The target is a bacterial molybdopterin synthase sulfur carrier subunit, a small protein that delivers sulfur during molybdenum cofactor synthesis.

Target sequence: MATVHLPSGLTQYTGGVETIDIDAARVPELIAALGHRFPQIAEQLGEMAVAIDGEIYQDPGYQLLRADSDVHLVPRIAGG

The starting binder was a 123-residue nanobody: EVQLVESGGGLVQPGGSLRLSCAASGFSSIRDYIIGWVRRAPGKGEELVAYIIVRFNLTWYADSVKGRFTISADISKNTAYLQMNSLRVEDTAVYYCARYTYVDYYTLTVDYWGQGTLVTVSS

Computed backbone of the complex, before any changes:
């Protein structure tokens, strides 16, 4: 299962949960599972960049996840 | 007073390497910040080259430099680095270190800029 680190700015909406294990093969499945678990942040999750095993993806698409992937939800830097 | 001081720029031939440093002072640790490198070439706009979320060592690179540049941070020295390898003429620019801060939970902006260091890549 991938370990997902939630952004600190959103933990007030997750009951203080900072990390969660999610069984997902690709990023869209992971995002959907998080939104199901935490409905209050589902819309915000779709706006964020994703770091997978230390590498930030501004637009992750259908990026594959390993069974032990370390995932962070992080803000995007506005292009302008 | 918060300061970011860049160093390591210079003249280098195509294919060469340089390491830029960004020494931070006036805040307790870069650990809690996002540090980026932005470059400005003559007659062109700004380009965000790379950034690092220092606390978690999470990195991003522009497509133009991916595979050639590596951003890193040494928290004990309060310093971020940009290792630039396989340099090309189009990498010629003034390179600025920037500290990013949140405007809101989606949006980052620069709250402090360095003075810049010139990198010239030419034969």
């Amino acid at each position: 299962m991938a370990t997902v680190h939630l952004p600190s700015g959103l933990t007030q909406y997750t009951g203080g949960v900072e990390t969660i294990d999610i069984d997902a093969a690709r990023v869209p499945e992971l995002i959907a599972a998080l939104g199901h678990r935490f409905p209050q942040i589902a819309e915000q999750l779709g706006e964020m960049a994703v770091a997978i095993d230390g590498e930030i993806y501004q637009d992750p698409g259908y990026q594959l996840l390993r069974a032990d992937s370390d995932v962070h939800l992080v803000p995007r830097i506005a292009g302008g | 007073e918060v300061q970011l001081v860049e160093s390591g720029g210079g003249l280098v031939q195509p294919g060469g390497s340089l390491r830029l440093s960004c020494a931070a002072s006036g805040f307790s640790s870069i650990r809690d910040y996002i540090i980026g490198w932005v470059r400005r070439a003559p007659g062109k706009g700004e380009e965000l080259v790379a950034y690092i979320i220092v606390r978690f060592n999470l990195t991003w690179y522009a497509d133009s430099v991916k595979g050639r540049f590596t951003i890193s941070a040494d928290i004990s020295k309060n310093t971020a680095y940009l290792q630039m390898n396989s340099l090309r003429v189009e990498d010629t620019a003034v390179y600025y270190c920037a500290r990013y801060t949140y405007v809101d939970y989606y949006t980052l902006t620069v709250d402090y800029w360095g003075q810049g260091t010139l990198v010239t890549v030419s034969s």

The site spanned target strand residues Ala51, Ile56, His72 and Val74, a loop carrying Pro75 and Ile77, and a helix bearing Gln44 and Glu47. The binder's CDR2 lay along the strands, while CDR3 reached the loop and helix. Numbering is sequential along each chain and follows no antibody scheme. All structures and binding effects described here were computed rather than measured.

The first round combined Y51D/Y106N. Binder Tyr51 lay against target Ile56 and Ile77 and hydrogen-bonded to Gln58, while binder Tyr106 touched target Gln44, Glu47 and Met48. The complex was predicted to be far looser than with the starting design, which remained the working design. The variant could not be placed reliably. Small polar groups probably could not replace the packing of the rings, though neither replacement could be blamed alone.

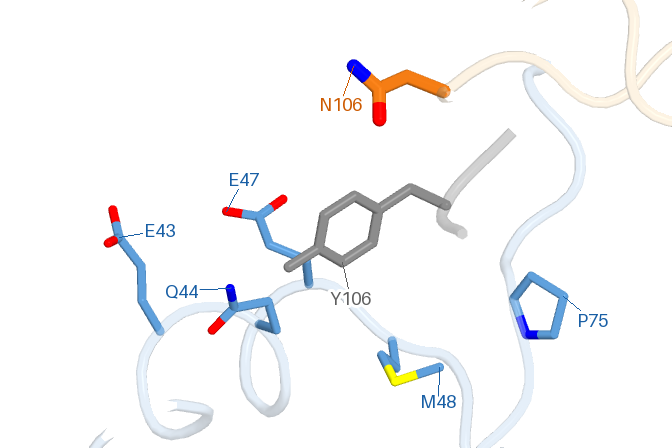
Y106N is overlaid on the earlier pose, with the old side chain gray, the new one orange, and target residues including Gln44, Glu47 and Met48 blue. Dashes in these pictures mark polar contacts in a single prediction; a bond that most other predictions lack is treated as absent in the text.

Next came F56N/Y105G. Binder Phe56 rested on target His72, and binder Tyr105 only grazed target Gln44, Met48 and Pro75. Computationally, the variant bound comparably to the working design, and it was not kept. Asn56 still met target His72 and Gly105 brushed Pro75, while binder Tyr106 lost its contact with target Met48. Neither removed ring seemed essential in this design.

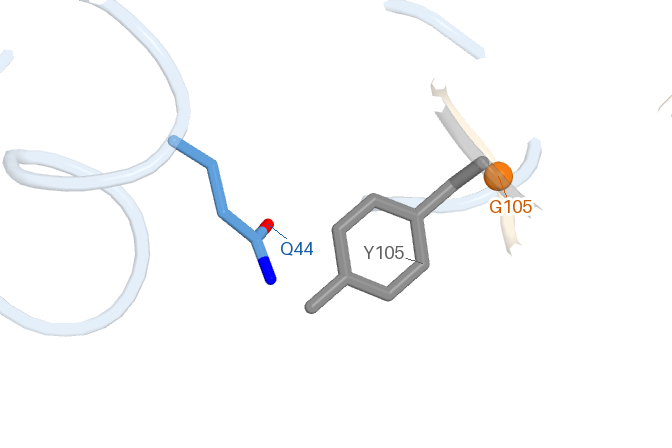
Y105G is shown near target Gln44.

In the third round, Y51F removed the hydroxyl from the binder tyrosine that hydrogen-bonded to target Gln58. It was predicted to be a wash, and tyrosine stayed. Phe51 packed against target Ile56, Gln58 and Ile77, suggesting that the ring mattered more than the hydrogen bond.

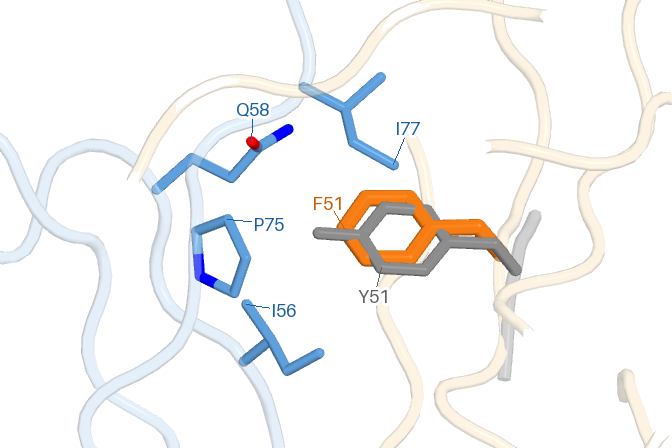
Y51F is shown with target Ile56, Gln58 and Ile77.

F56V then put valine in place of the binder ring resting on target His72. The variant was predicted to bind worse and was dropped. Val56 hardly reached the histidine. Since asparagine had preserved this contact, the short, branched shape of valine was a likelier cause than the loss of aromaticity.

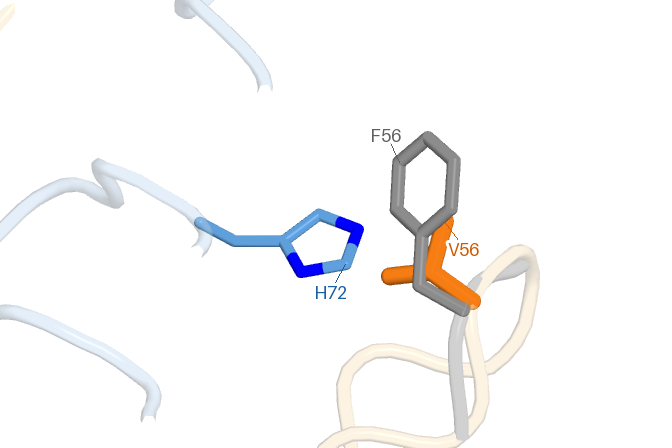
F56V is shown beside target His72.

The fifth round tested L58N/Y100F. Binder Leu58 sat among target Ala51, Gly54, Ile56 and His72, and binder Tyr100 leaned on target Ile77. There was reason to expect much weaker binding, and the pair was discarded. No dependable model of the complex emerged. Burying a polar amide in a largely nonpolar patch was a plausible cause, but the two replacements were not separated.

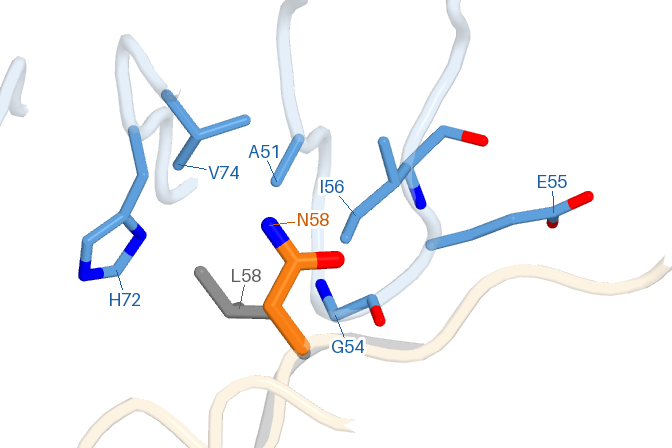
L58N is overlaid on the earlier pose among target Ala51, Gly54, Ile56 and His72.

Y102P/Y106E altered CDR3, where Tyr102 touched target Pro75 and Tyr106 touched target Gln44, Glu47 and Met48. Judged against the working design, the pair conferred improved predicted binding, and both were carried forward. Pro102 made no consistent target contact. Glu106 lay against target Gln44 and Glu47 and formed a backbone hydrogen bond with Arg76. Proline restricts the backbone and may have helped CDR3 align with the target loop, although the gain could be assigned only to the pair.

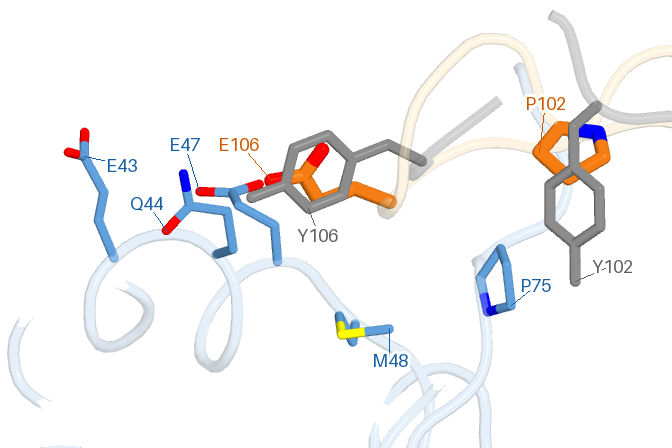
Y102P/Y106E is shown with target Gln44, Glu47, Met48 and Pro75.

The seventh round introduced Y51F/T59A. Binder Tyr51 contacted target Ile56, Gln58 and Ile77, and the backbone of binder Thr59 hydrogen-bonded to those of target Gly54 and Ile56. The modelled complex was likely looser than with the working design, so neither was retained. Phe51 kept the packing and Ala59 the backbone pairing, but binder Glu106 and Leu108 lost backbone bonds to target Arg76, and binder Thr107 left target Ala78. Y51F had been neutral only before CDR3 changed, so T59A was not necessarily responsible.

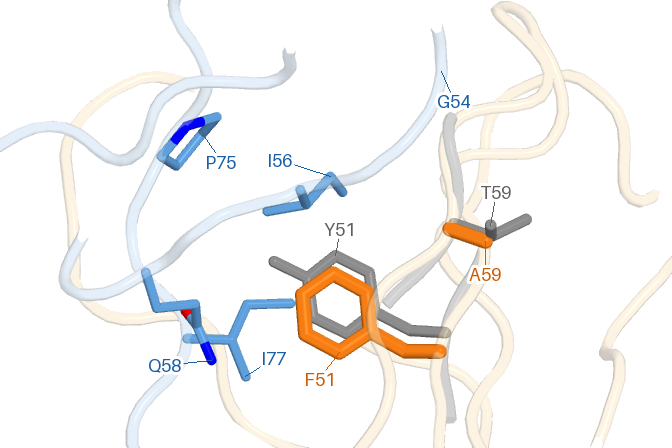
Y51F/T59A is shown with target Gly54, Ile56, Gln58 and Ile77.

L58Y enlarged the binder side chain nestled among target Ala51, Gly54, Ile56 and His72. Computationally, this binder compared very unfavorably with the working design and was set aside. Its position on the target was uncertain. The space that held leucine was probably too small for a rigid phenol ring.

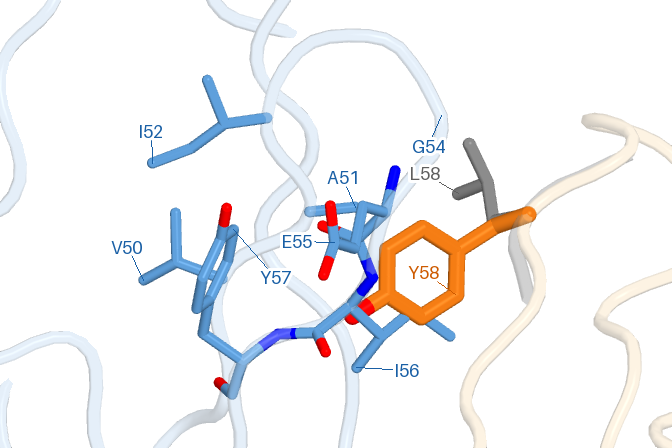
L58Y is overlaid on the earlier pose near target Ala51, Gly54 and Ile56.

In the ninth round, Y100V shortened the binder residue leaning on target Ile77. It was a predicted setback and was not adopted. Val100 had no stable contact with the target. Binder Tyr105 gained contact with target Met48, but CDR3 lost backbone bonds to target Arg76 and Ala78. Valine seemed too short to reach the isoleucine.

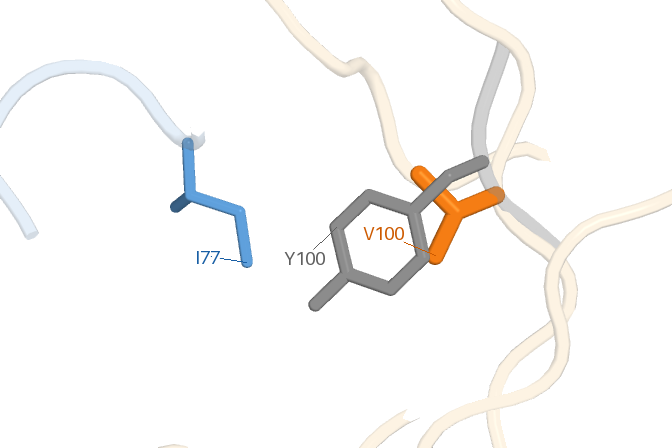
Y100V is shown with target Ile77.

Y51S/Y105F followed. Binder Tyr51 engaged target Ile56, Gln58 and Ile77, while binder Tyr105 now lay on target Gly9 and Leu10 and hydrogen-bonded to the Gly9 backbone. The variant was predicted to bind far worse and was rejected. It yielded no trustworthy binding geometry. Loss of the ring at position 51 would fit the first round, though the missing hydroxyl at 105 may also have contributed.

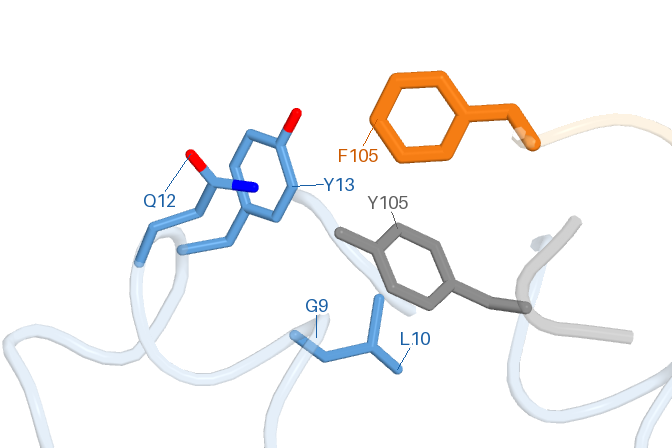
Y105F is overlaid on the earlier pose beside target Gly9, Leu10, Gln12 and Tyr13.

The eleventh round, L58V, trimmed the binder leucine that contacted target Ala51, Gly54, Ile56 and His72. There was reason to expect much weaker binding, so leucine stayed. The new contacts could not be assigned with confidence. Valine is also hydrophobic, but it is shorter and branches closer to the backbone. Together with the asparagine and tyrosine variants, this suggested that the patch required a particular shape as well as nonpolar character.

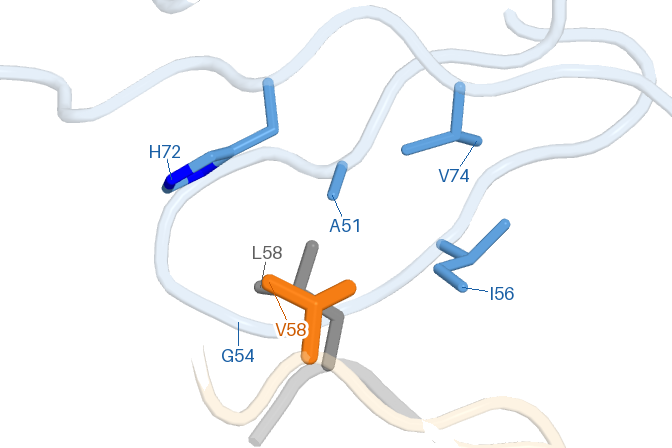
L58V is shown among target Ala51, Gly54, Ile56, His72 and Val74.

N57L changed a binder residue that only skimmed target Gly54. Judged against the working design, it conferred no appreciable change in predicted binding and was not kept. Leu57 was equally peripheral, so its nonpolar surface probably had little to bury against. Backbone bonds from binder Glu106 to target Arg76 and binder Leu108 to target Ala78 disappeared without evident cost.

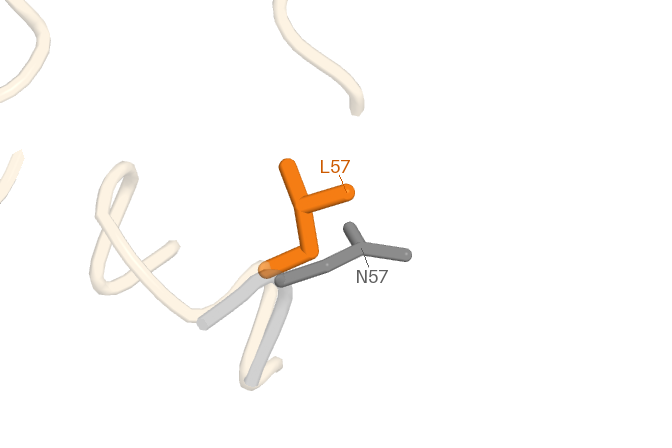
N57L is shown with no target residue near enough to draw.

In the thirteenth round, Y100W enlarged the binder ring lying on target Ile77. The modelled complex was about as tight as with the working design, and tyrosine was retained. Trp100 still covered the isoleucine, and binder Val103 gained contact with target Pro75, while CDR3 lost backbone bonds to target Arg76 and packing on Ala78. Valine had also disrupted those bonds, so reaching target Ile77 better explained the difference between the two variants.

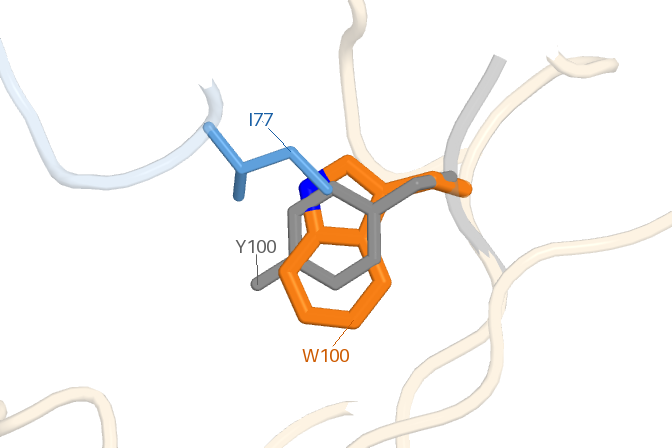
Y100W is shown beside target Ile77.

I53W/E106W introduced two tryptophans. Binder Ile53 touched target Ile56 and Val74, and binder Glu106 met target Gln44, Glu47 and the Arg76 backbone. Computationally, the variant bound unfavorably compared with the working design and was dropped. Trp53 kept target Val74 but exchanged Ile56 for Pro75. Trp106 kept the backbone bond and spread over target Leu10, Ile41, Gln44 and Met48. The bulky rings may have fitted poorly despite their new contacts, but their separate effects were unknown.

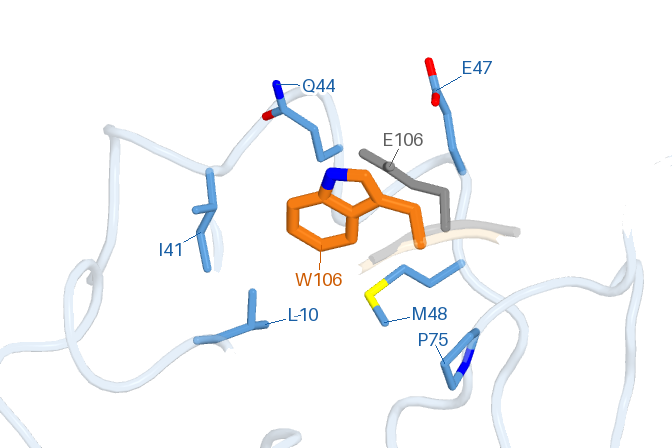
E106W is shown with target Leu10, Ile41, Gln44 and Met48.

L108A cut back a binder residue that packed against target Pro75 and Ile77 and made backbone hydrogen bonds with Arg76 and Ala78. It was predicted to be an improvement and entered the working design. Ala108 kept the bonds but gave up the packing, and binder Tyr51 shifted from hydrogen bonding to packing against target Gln58. These contacts did not readily explain the gain, though a smaller side chain may have eased crowding between the paired backbones.

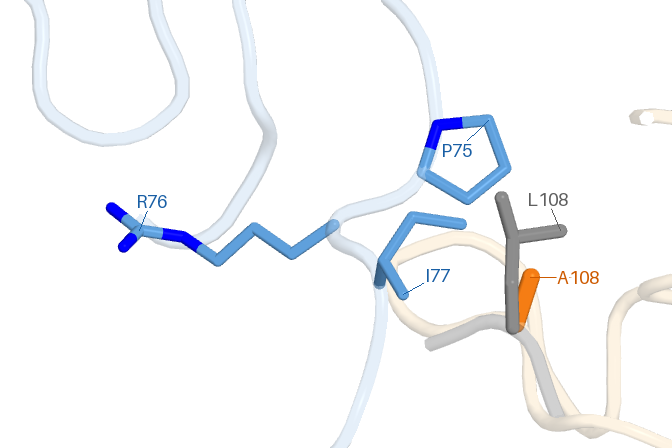
L108A is shown with target Pro75, Arg76 and Ile77.

The sixteenth round tested Y51T/T107F. Binder Tyr51 lay against target Ile56, Gln58 and Ile77, and binder Thr107 against target Ala78. The variant was predicted to bind worse and was not retained. Thr51 reached only target Ile77, Phe107 rested on target Arg76, and binder Glu106 gained contact with target Gln44. The result again fitted a need for a ring at position 51, although T107F could have shared the cost.

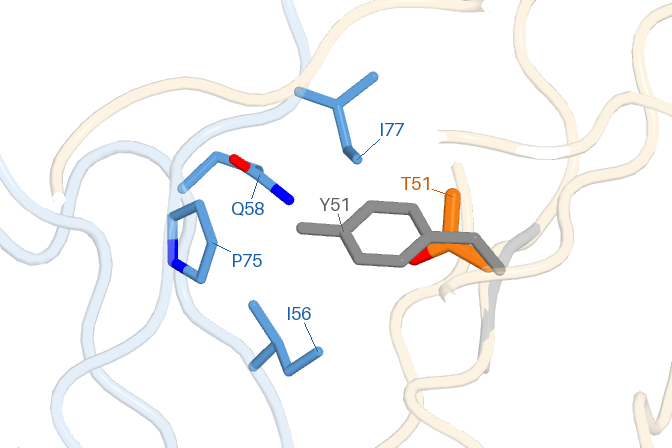
Y51T is shown with target Ile56, Gln58 and Ile77.

The best design overall carried Y102P/Y106E/L108A and was predicted to bind far better than the start, with a confidently modelled interface.

Final sequence: EVQLVESGGGLVQPGGSLRLSCAASGFSSIRDYIIGWVRRAPGKGEELVAYIIVRFNLTWYADSVKGRFTISADISKNTAYLQMNSLRVEDTAVYYCARYTPVDYETATVDYWGQGTLVTVSS

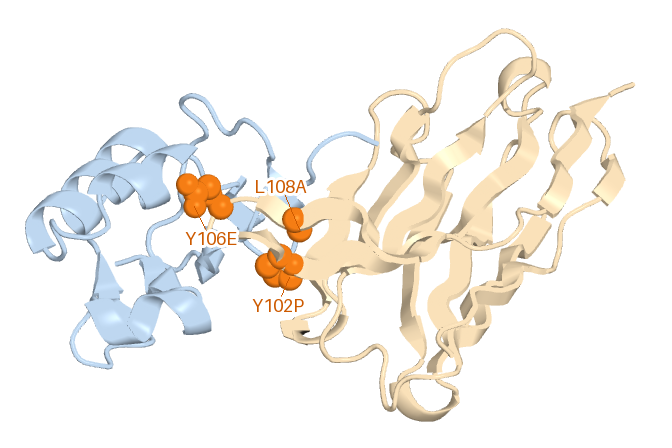
The final complex is shown with the target pale blue, the binder pale orange, and the Y102P/Y106E/L108A side chains as orange spheres.

Against this target, the predictions favored close nonpolar packing around its Ile56 and Ile77, supported by backbone pairing. In the binder's CDR2, that meant leucine at 58, an aromatic ring at 51, and a side chain at 56 able to reach target His72, with binder Ile53 and Thr59 retained along the target strands. In the final model, binder Ile34 and Leu48 also touched target Ile77, and binder Lys66 formed a salt bridge with target Glu55.

In CDR3, the predictions favored an aromatic residue at 100, proline at 102 together with glutamate at 106, and a small residue at 108, where the backbone paired with target Arg76 and Ala78. Binder Tyr105 extended the interface to the target helix around Gly9, though its contribution was never isolated. The changes to avoid were reshaping binder Leu58 and placing valine at 56 or 100. On the weaker evidence of paired replacements, the predictions also disfavored small polar residues at 51 and tryptophans at both 53 and 106.